Interviewer: Which surface of the target does this binder cover?

Designer: The target is the RNA polymerase sigma-70 factor from Bacillota, a protein family that helps the polymerase recognize promoters. The patch is mostly helical. Its greasy part includes the target's Phe32, Ala35, Ile36, Phe72 and Leu80, with Tyr38 in a nearby loop. Around these lie positive charges, Lys65, Lys68, Lys76, Arg84 and Arg87, and one notable negative charge, Glu31. Everything said here about binding, structures included, is computed; none of it has been measured.

Interviewer: Here are the two starting sequences, so readers can follow the numbering.
Target: MKLKLFQDNVIHRDPDYFRSLYEKYFLPLTEFAEAIVYDREEAKDIVQDVFFYLWDNAEKIRINKSIKHYLFSSVKHKALNRIRHYRIIDLHNDRIREAYLKAENENLQIYEDRIEKVTKAIDSLPEQMRKVINLRIKNEMKYEEIAEYLKVSVNTVKTHLKRAVKILKSNLASLV
Starting binder: MLDKLSPEEREEFYRMIPGMMRYYGFNPDDPEDEEEFLELLEDFTREELREYIEHFRRYLARR

Computed backbone of the complex, before any changes:
């Protein structure tokens, strides 16, 4: 049955086939991602992103091994990229939180300086990257919601987030 | 790939592989499935792999 859809190692955009893949693999992929990111909602988002990308690019993607391997490999890459970039963002957010607590006791100016640096770094991002990171971080929107709100693909959202985190990491590396 | 782990960690991880594979729907008796599963782990840093093992160990303990 599925071999017909993999003729020439290209996946055809077939809603019934994609639904069957989603039903079969959504839970195992989510469990796999959750073990990497330690957050079930983020794991679900990653898996949804993989299926959206597969659907959007079905006829362009060449499967060299099994579709199972493709799905798990894609989730692995996205989960590892996510946790590595989140650790950078969370580290800077943690530093802001620590500065706030110390400012309550000792030095509010240091807290304000760190907040200003983060704000300036975000404001210096190219417009699309800035919109995406603000929606993700401040509005806590899921990637799919951001994609729909900005009328772009989920991959575009993720590309902008990845680039934004890279720029922020460079601009904020001078924070202690 | 698993050279990042200590010998003891590596041995423990290899003992867990069949169970991990079955949990995710891979066949541990199929050499191609095993190769594909192990390739998934090649991009992990040592710290990421340790955290992953610890997380999965807790899942096994619940079962």
């Amino acid at each position: 049955m599925k071999l017909k859809l993999f003729q020439d190692n290209v996946i055809h955009r077939d809603p019934d086939y994609f639904r069957s893949l989603y039903e079969k693999y959504f839970l195992p992929l989510t469990e796999f991602a959750e073990a990497i990111v330690y957050d079930r909602e983020e794991a679900k988002d990653i898996v949804q992103d993989v299926f959206f990308y597969l659907w959007d690019n079905a006829e362009k993607i060449r499967i060299n091994k099994s579709i199972k391997h493709y799905l798990f490999s894609s989730v692995k890459h996205k989960a590892l990229n996510r946790i590595r970039h989140y650790r950078i963002i969370d580290l800077h957010n943690d530093r802001i939180r620590e500065a706030y607590l110390k400012a309550e006791n000792e030095n509010l100016q240091i807290y304000e300086d760190r907040i200003e640096k983060v704000t300036k770094a975000i404001d210096s991002l190219p417009e699309q990257m800035r919109k995406v990171i603000n929606l993700r971080i401040k509005n806590e929107m899921k990637y799919e919601e951001i994609a729909e709100y900005l009328k772009v693909s989920v991959n575009t959202v993720k590309t902008h987030l990845k680039r934004a985190v890279k720029i922020l990491k460079s601009n904020l590396a001078s924070l202690v | 790939m698993l050279d990042k782990l200590s010998p003891e960690e590596r041995e423990e991880f290899y003992r867990m592989i069949p169970g991990m594979m079955r949990y995710y729907g891979f066949n541990p008796d199929d050499p191609e499935d095993e190769e594909e599963f192990l390739e998934l782990l090649e991009d992990f840093t040592r710290e990421e792999l340790r955290e992953y093992i610890e997380h999965f160990r807790r899942y096994l303990a619940r079962r």
The first round combines two mutations in the binder's third helix, Tyr52 to Phe and His55 to Ala. What do the old residues touch?

Designer: Tyr52 packs against the target's Phe32, Ala35 and Ile36, while His55 sits against Ala35 and Tyr38. Together the mutations are computed to be favorable, and both enter the baseline. Phe52 and Ala55 keep the same neighbors, so the contact list doesn't explain the gain. Shedding polar groups beside a largely nonpolar surface may contribute, but the round can't divide the credit.

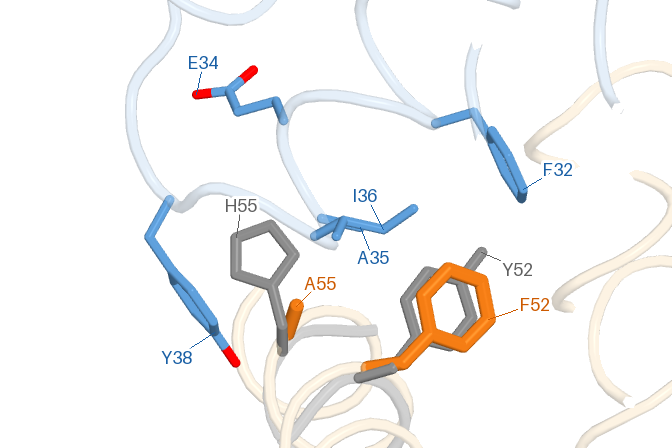
Tyr52 to Phe and His55 to Ala, with the old side chains gray, the new ones orange and target residues including Phe32, Ala35, Ile36 and Tyr38 blue. Throughout, dashed lines are the polar contacts of just the one model drawn; the text goes by what most predictions agree on, which may be fewer bonds.

Interviewer: Next is Phe26 to Tyr, in the loop after the first helix.

Designer: Phe26 lies against the target's Lys68 and Phe72. The swap is computed to be neutral, so the baseline keeps Phe26. Tyr26 touches the same two residues, probably because it retains the aromatic ring.

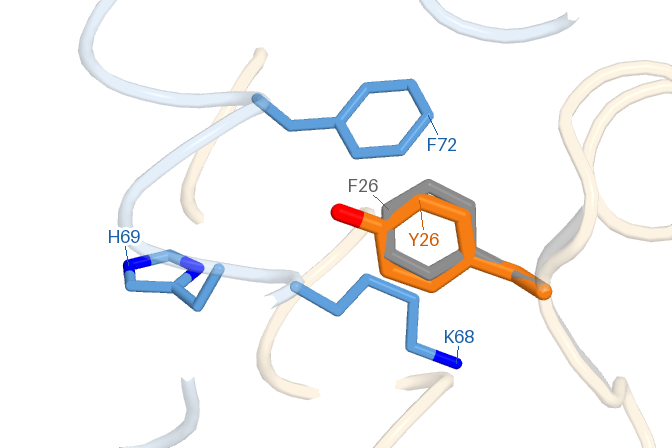
Phe26 to Tyr, beside the target's Lys68, His69 and Phe72.

Interviewer: Then a pair: Tyr24 to Arg in the first helix and Glu54 to Met in the third.

Designer: Tyr24 packs on the target's Glu31, Phe32 and Phe72. Glu54 only grazes Tyr38. This pair is expected to hurt badly, and the baseline stands. The model no longer settles on a trustworthy binding arrangement, so there are no new contacts to read. A charged arginine is a plausible misfit beside two phenylalanines, though the round doesn't separate it from Met54.

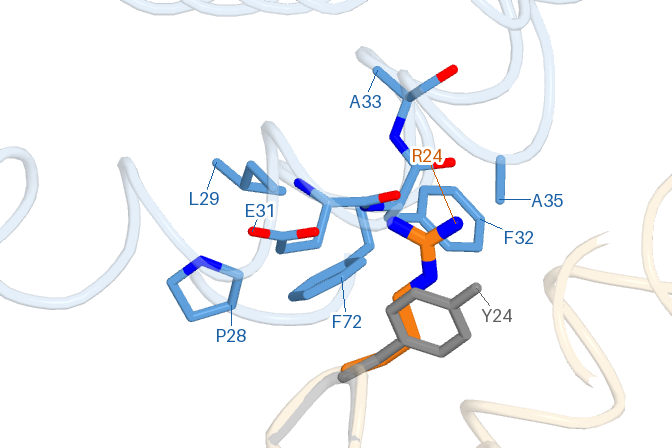
Tyr24 to Arg, shown near the target's Glu31, Phe32 and Phe72.

Interviewer: What about Phe52 to Ile, at a position already changed once?

Designer: Phe52 contacts the target's Phe32, Ala35 and Ile36. Isoleucine there is expected to reduce affinity, so Phe52 stays. Ile52 makes only slight contact with Ala35, and the backbone hydrogen bond from the binder's Glu51 to Tyr38 disappears. The likely reason is that isoleucine is smaller and lacks the aromatic ring.

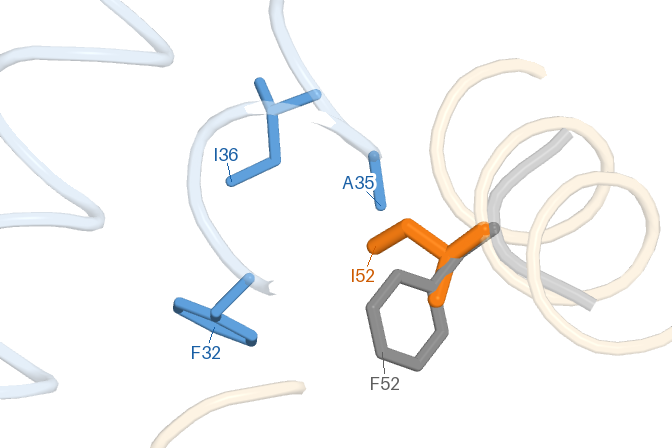
Phe52 to Ile, with the target's Phe32, Ala35 and Ile36.

Interviewer: And Phe52 to Arg, against those same three residues?

Designer: That is computed to be strongly unfavorable, and the baseline again keeps Phe52. No reliable binding arrangement emerges. Placing a positive charge among nonpolar side chains is the probable problem.

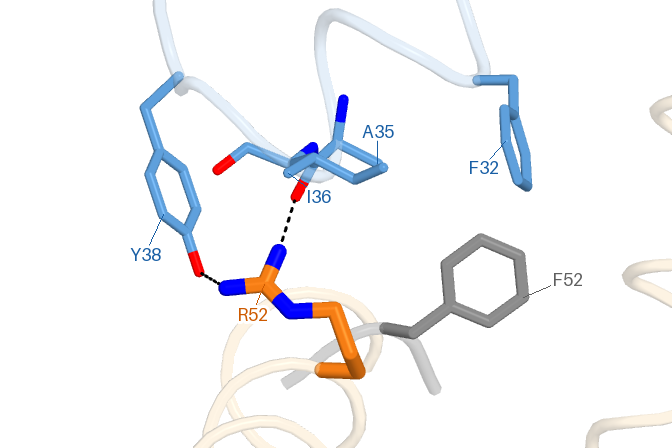
Phe52 to Arg, with the target's Phe32, Ala35, Ile36 and Tyr38.

Interviewer: One position earlier in that helix, Glu51 becomes Leu. What is Glu51 doing?

Designer: It packs on the target's Tyr38, and its backbone hydrogen-bonds to the same residue. The mutation is expected to enhance affinity, and Leu51 joins the baseline. Both contacts survive, and the backbone of the binder's Ala55 gains a hydrogen bond to Tyr38. Leucine's nonpolar side chain may simply suit the tyrosine ring better than a charged one.

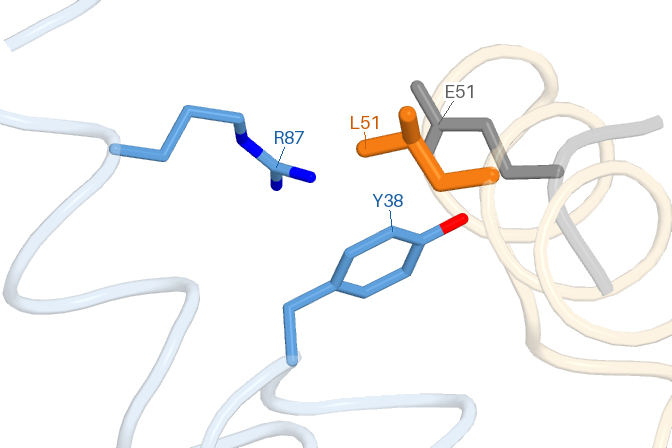
Glu51 to Leu, with the target's Tyr38 and Arg87.

Interviewer: The next round pairs Phe26 to Met with Ile53 to Met.

Designer: Phe26 touches the target's Lys68 and Phe72, whereas Ile53 has no steady target contact. No real change is predicted, so neither mutation is carried forward. Met26 still meets Phe72 but not Lys68, and the backbone hydrogen bond from the binder's Gly25 to Lys68 is lost. Methionine is also nonpolar, which may be enough to hold on to Phe72.

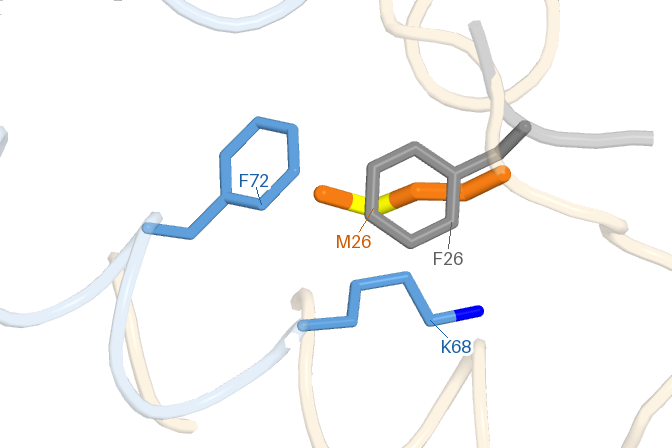
Phe26 to Met, beside the target's Lys68 and Phe72.

Interviewer: Now Glu36 to Met, in the second helix, together with Glu54 to Ala.

Designer: Glu36 packs against the target's Lys65 and His69, and Glu54 just reaches Tyr38. The combination is expected to help, and both mutations go into the baseline. The binder shifts somewhat: Met36 rests on Lys68 and His69, Ala54 still only grazes Tyr38, and the binder's Leu51 picks up the target's Tyr100. A flexible nonpolar chain may pack well at position 36, but the shift and the second mutation leave the cause open.

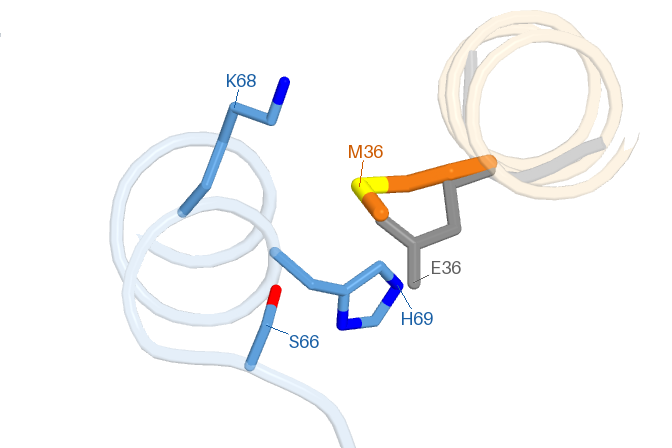
Glu36 to Met, with the target's Ser66, Lys68 and His69.

Interviewer: Tyr24 to Phe removes only a hydroxyl. What does it put at stake?

Designer: The packing of Tyr24 on the target's Glu31, Phe32 and Phe72. The prediction comes out level, and Tyr24 remains in the baseline. The model, however, places the binder elsewhere, with Phe24 against Leu125, Ala164, Val165 and Leu168 of the target. The tie therefore says little about what the hydroxyl does at the original site.

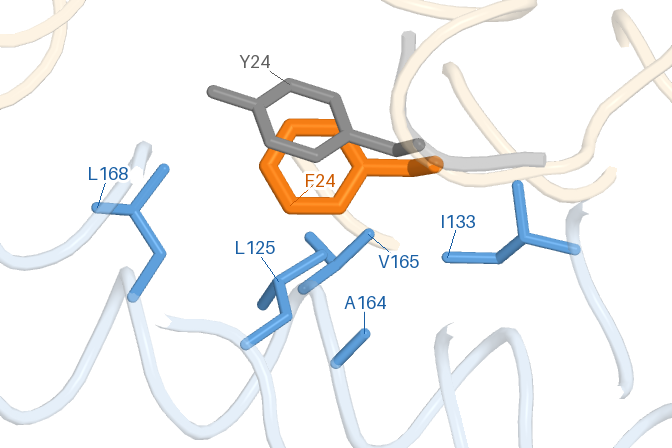
Tyr24 to Phe, with the target's Leu125, Ala164, Val165 and Leu168.

Interviewer: Another pair: Leu40 to Ala in the second helix and Arg50 to Leu in the third.

Designer: Leu40 packs on the target's Phe32, Phe72, Ser73 and Lys76, and its backbone hydrogen-bonds to Lys76. Arg50 barely reaches Tyr100. The pair is computed to be unfavorable, and the baseline is unchanged. The binder again moves to a different place, where Ala40 meets Lys162 and Val165 with a backbone hydrogen bond to Lys166, and Leu50 packs on Ile96 and Tyr100. Alanine's small size may weaken the original packing, but this round can't isolate that.

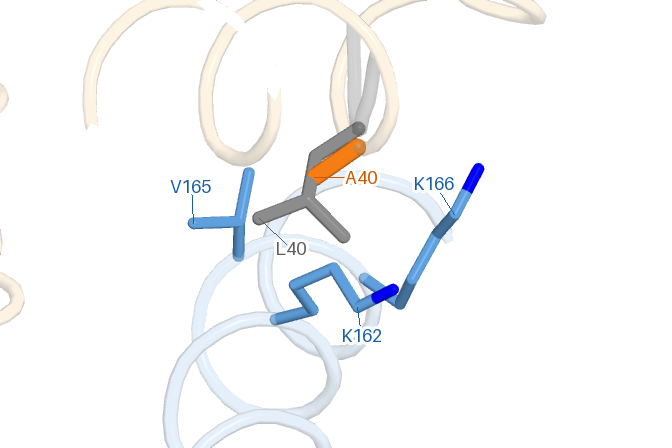
Leu40 to Ala, with the target's Lys162, Val165 and Lys166.

Interviewer: Leu40 to Tyr goes the other way, toward a bigger side chain.

Designer: It replaces the same leucine, with its contacts to Phe32, Phe72, Ser73 and Lys76. It is expected to hurt severely, so Leu40 stays. The model finds no dependable way to dock the variant. Tyrosine is larger and more polar than leucine, and the site may not accommodate it.

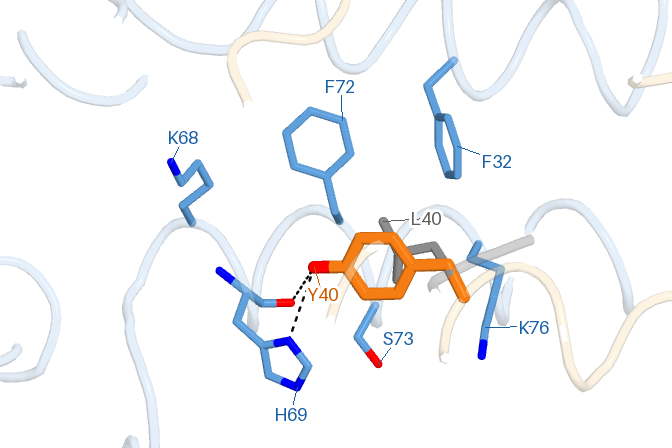
Leu40 to Tyr, with the target's Phe32, Phe72, Ser73 and Lys76.

Interviewer: Tyr24 to Arg returns, this time with Ala55 to Gly.

Designer: Tyr24 covers the target's Glu31, Phe32 and Phe72. Ala55 packs on Ala35 and Tyr38, and its backbone hydrogen-bonds to Tyr38. Affinity is expected to be greatly reduced, and both original residues are kept. Once more there is no credible bound arrangement. Arg24 is common to both failed pairs, which makes its charge the natural suspect, yet it has never been tried alone.

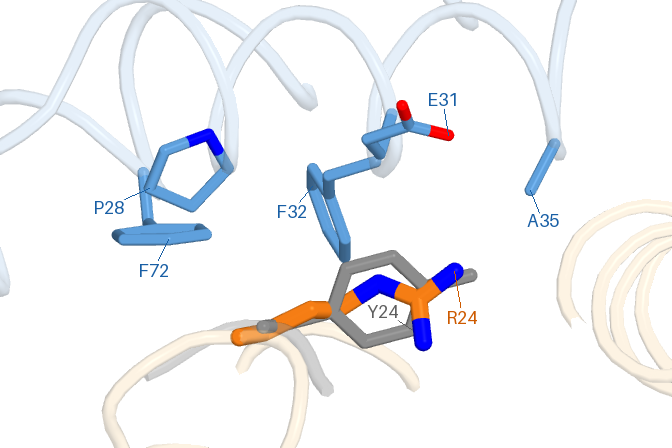
Tyr24 to Arg, shown near the target's Glu31, Phe32, Ala35 and Phe72.

Interviewer: Right next to it, Tyr23 to Lys also introduces a positive charge.

Designer: Tyr23 packs on the target's Glu31 and hydrogen-bonds to it. Here the mutation is computed to be favorable, and Lys23 enters the baseline. It forms a salt bridge with Glu31. The binder's Phe52 also regains packing on Ile36, while Tyr24 loses Phe72. Pairing opposite charges is the likely benefit.

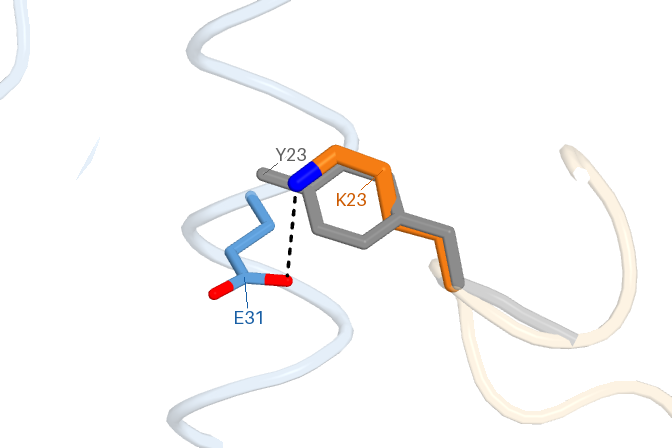
Tyr23 to Lys, facing the target's Glu31.

Interviewer: What of Glu34 to Val in the second helix, with Tyr59 to Trp in the third?

Designer: Neither old residue has a steady target contact in the baseline. The pair is expected to make little difference, and neither mutation is adopted. Val34 and Trp59 don't touch the target steadily either, which fits the flat result. Elsewhere, the binder's Glu48 gains a salt bridge with Arg87, without a clear payoff.

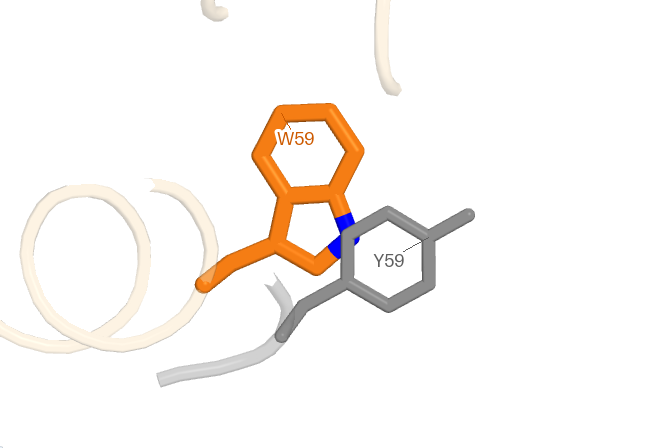
Tyr59 to Trp, with no target residue close enough to be drawn.

Interviewer: Phe26 to Met comes back, now by itself.

Designer: Phe26 is still on the target's Lys68 and Phe72. Predicted affinity holds steady, and Phe26 remains. Met26 keeps Phe72 and gives up Lys68. The binder shifts a little, and its Glu39, Leu40 and Glu48 gain contacts with His69, Phe32 and Arg87 respectively. Those gains may offset the lost contact.

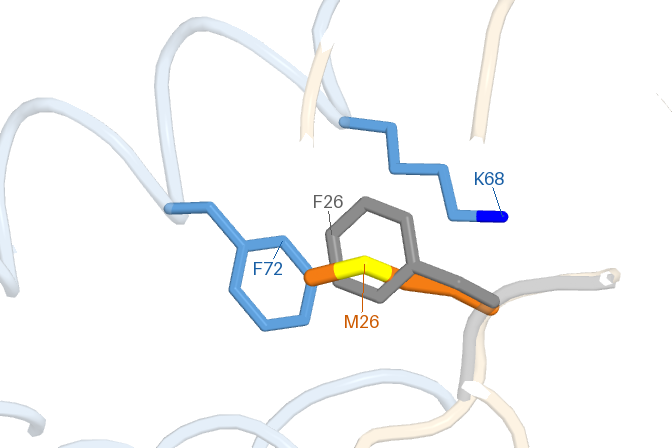
Phe26 to Met on its own, beside the target's Lys68 and Phe72.

Interviewer: And Arg63 to Gln, at the binder's very end?

Designer: Arg63 has no steady contact with the target. The mutation is computed to be neutral, and the baseline keeps the arginine. Gln63 touches nothing steadily either, so losing the charge here seems to matter little.

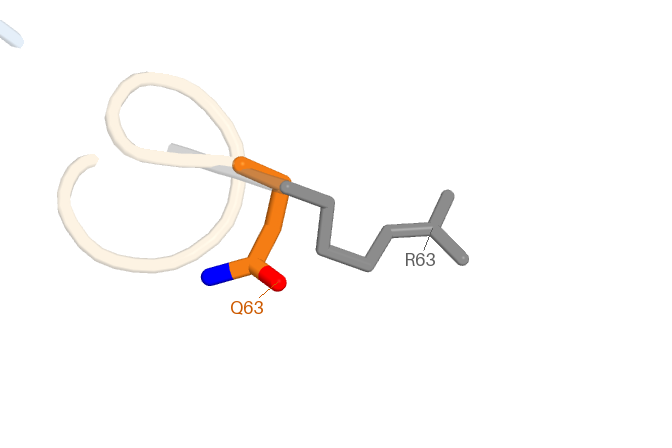
Arg63 to Gln, with no target residue close enough to be drawn.

Interviewer: Glu48 to Lys reverses a charge in the third helix. What does Glu48 hold?

Designer: It packs on the target's Leu80, Ile83 and Arg84, and forms a salt bridge with Arg84. Reversing it is expected to hurt a great deal, so Glu48 stays. Lys48 still packs on Leu80 and Ile83, but the salt bridge is gone, as is the backbone hydrogen bond from the binder's Asp43 to Arg84. Repulsion between like charges probably explains much of it.

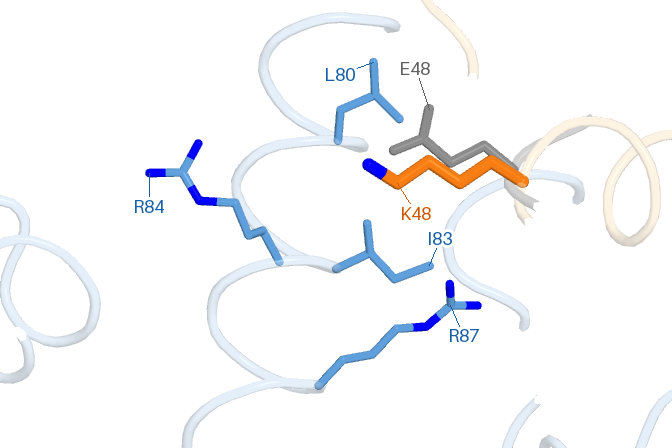
Glu48 to Lys, with the target's Leu80, Ile83, Arg84 and Arg87.

Interviewer: So which design stands as the overall best?

Designer: The baseline set by Tyr23 to Lys. It also carries Glu36 to Met, Glu51 to Leu, Tyr52 to Phe, Glu54 to Ala and His55 to Ala, and its predicted affinity is far better than the starting design's.
Best design: MLDKLSPEEREEFYRMIPGMMRKYGFNPDDPEDEEMFLELLEDFTREELRLFIAAFRRYLARR

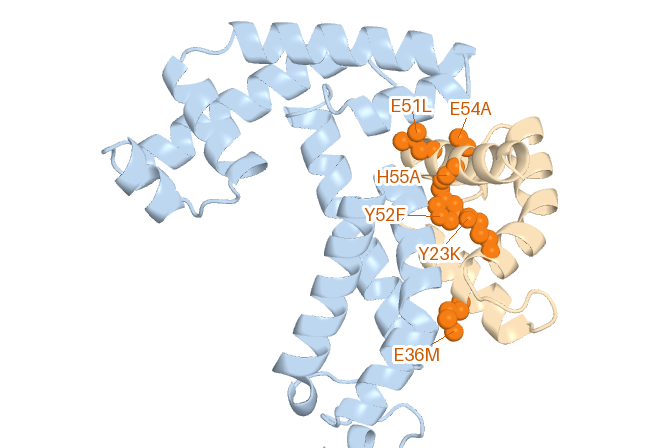
The whole complex, with the target pale blue, the binder pale orange and the side chains that differ from the start shown as orange spheres.

Interviewer: What does this target want from a binder?

Designer: The predictions favor a nonpolar core with charges matched around it. At position 52 they favor phenylalanine against the target's Phe32, Ala35 and Ile36; isoleucine is worse and arginine much worse. Position 40 favors leucine: tyrosine fails alone, while alanine was tested only alongside another mutation. Position 24 appears to want an aromatic residue, though arginine failed only in pairs and phenylalanine moved the binder.

Leucine at 51 suits Tyr38. Alanine at 55 and methionine at 36 look promising, but each arrived with a partner. Position 26 is forgiving, accepting phenylalanine, tyrosine or methionine.

Interviewer: And the charges?

Designer: They depend on the neighbor. Lysine at 23 suits the target's Glu31, while position 48 needs its glutamate facing Arg84. The binder's Asp33, Glu39, Asp43 and Glu47 also pair with target lysines or Arg87; they were never mutated, so keeping them is a sensible inference, not a tested result. What to avoid is a positive charge facing the target's arginines or buried in its greasy patch, and a side chain at 40 that is bulkier than leucine.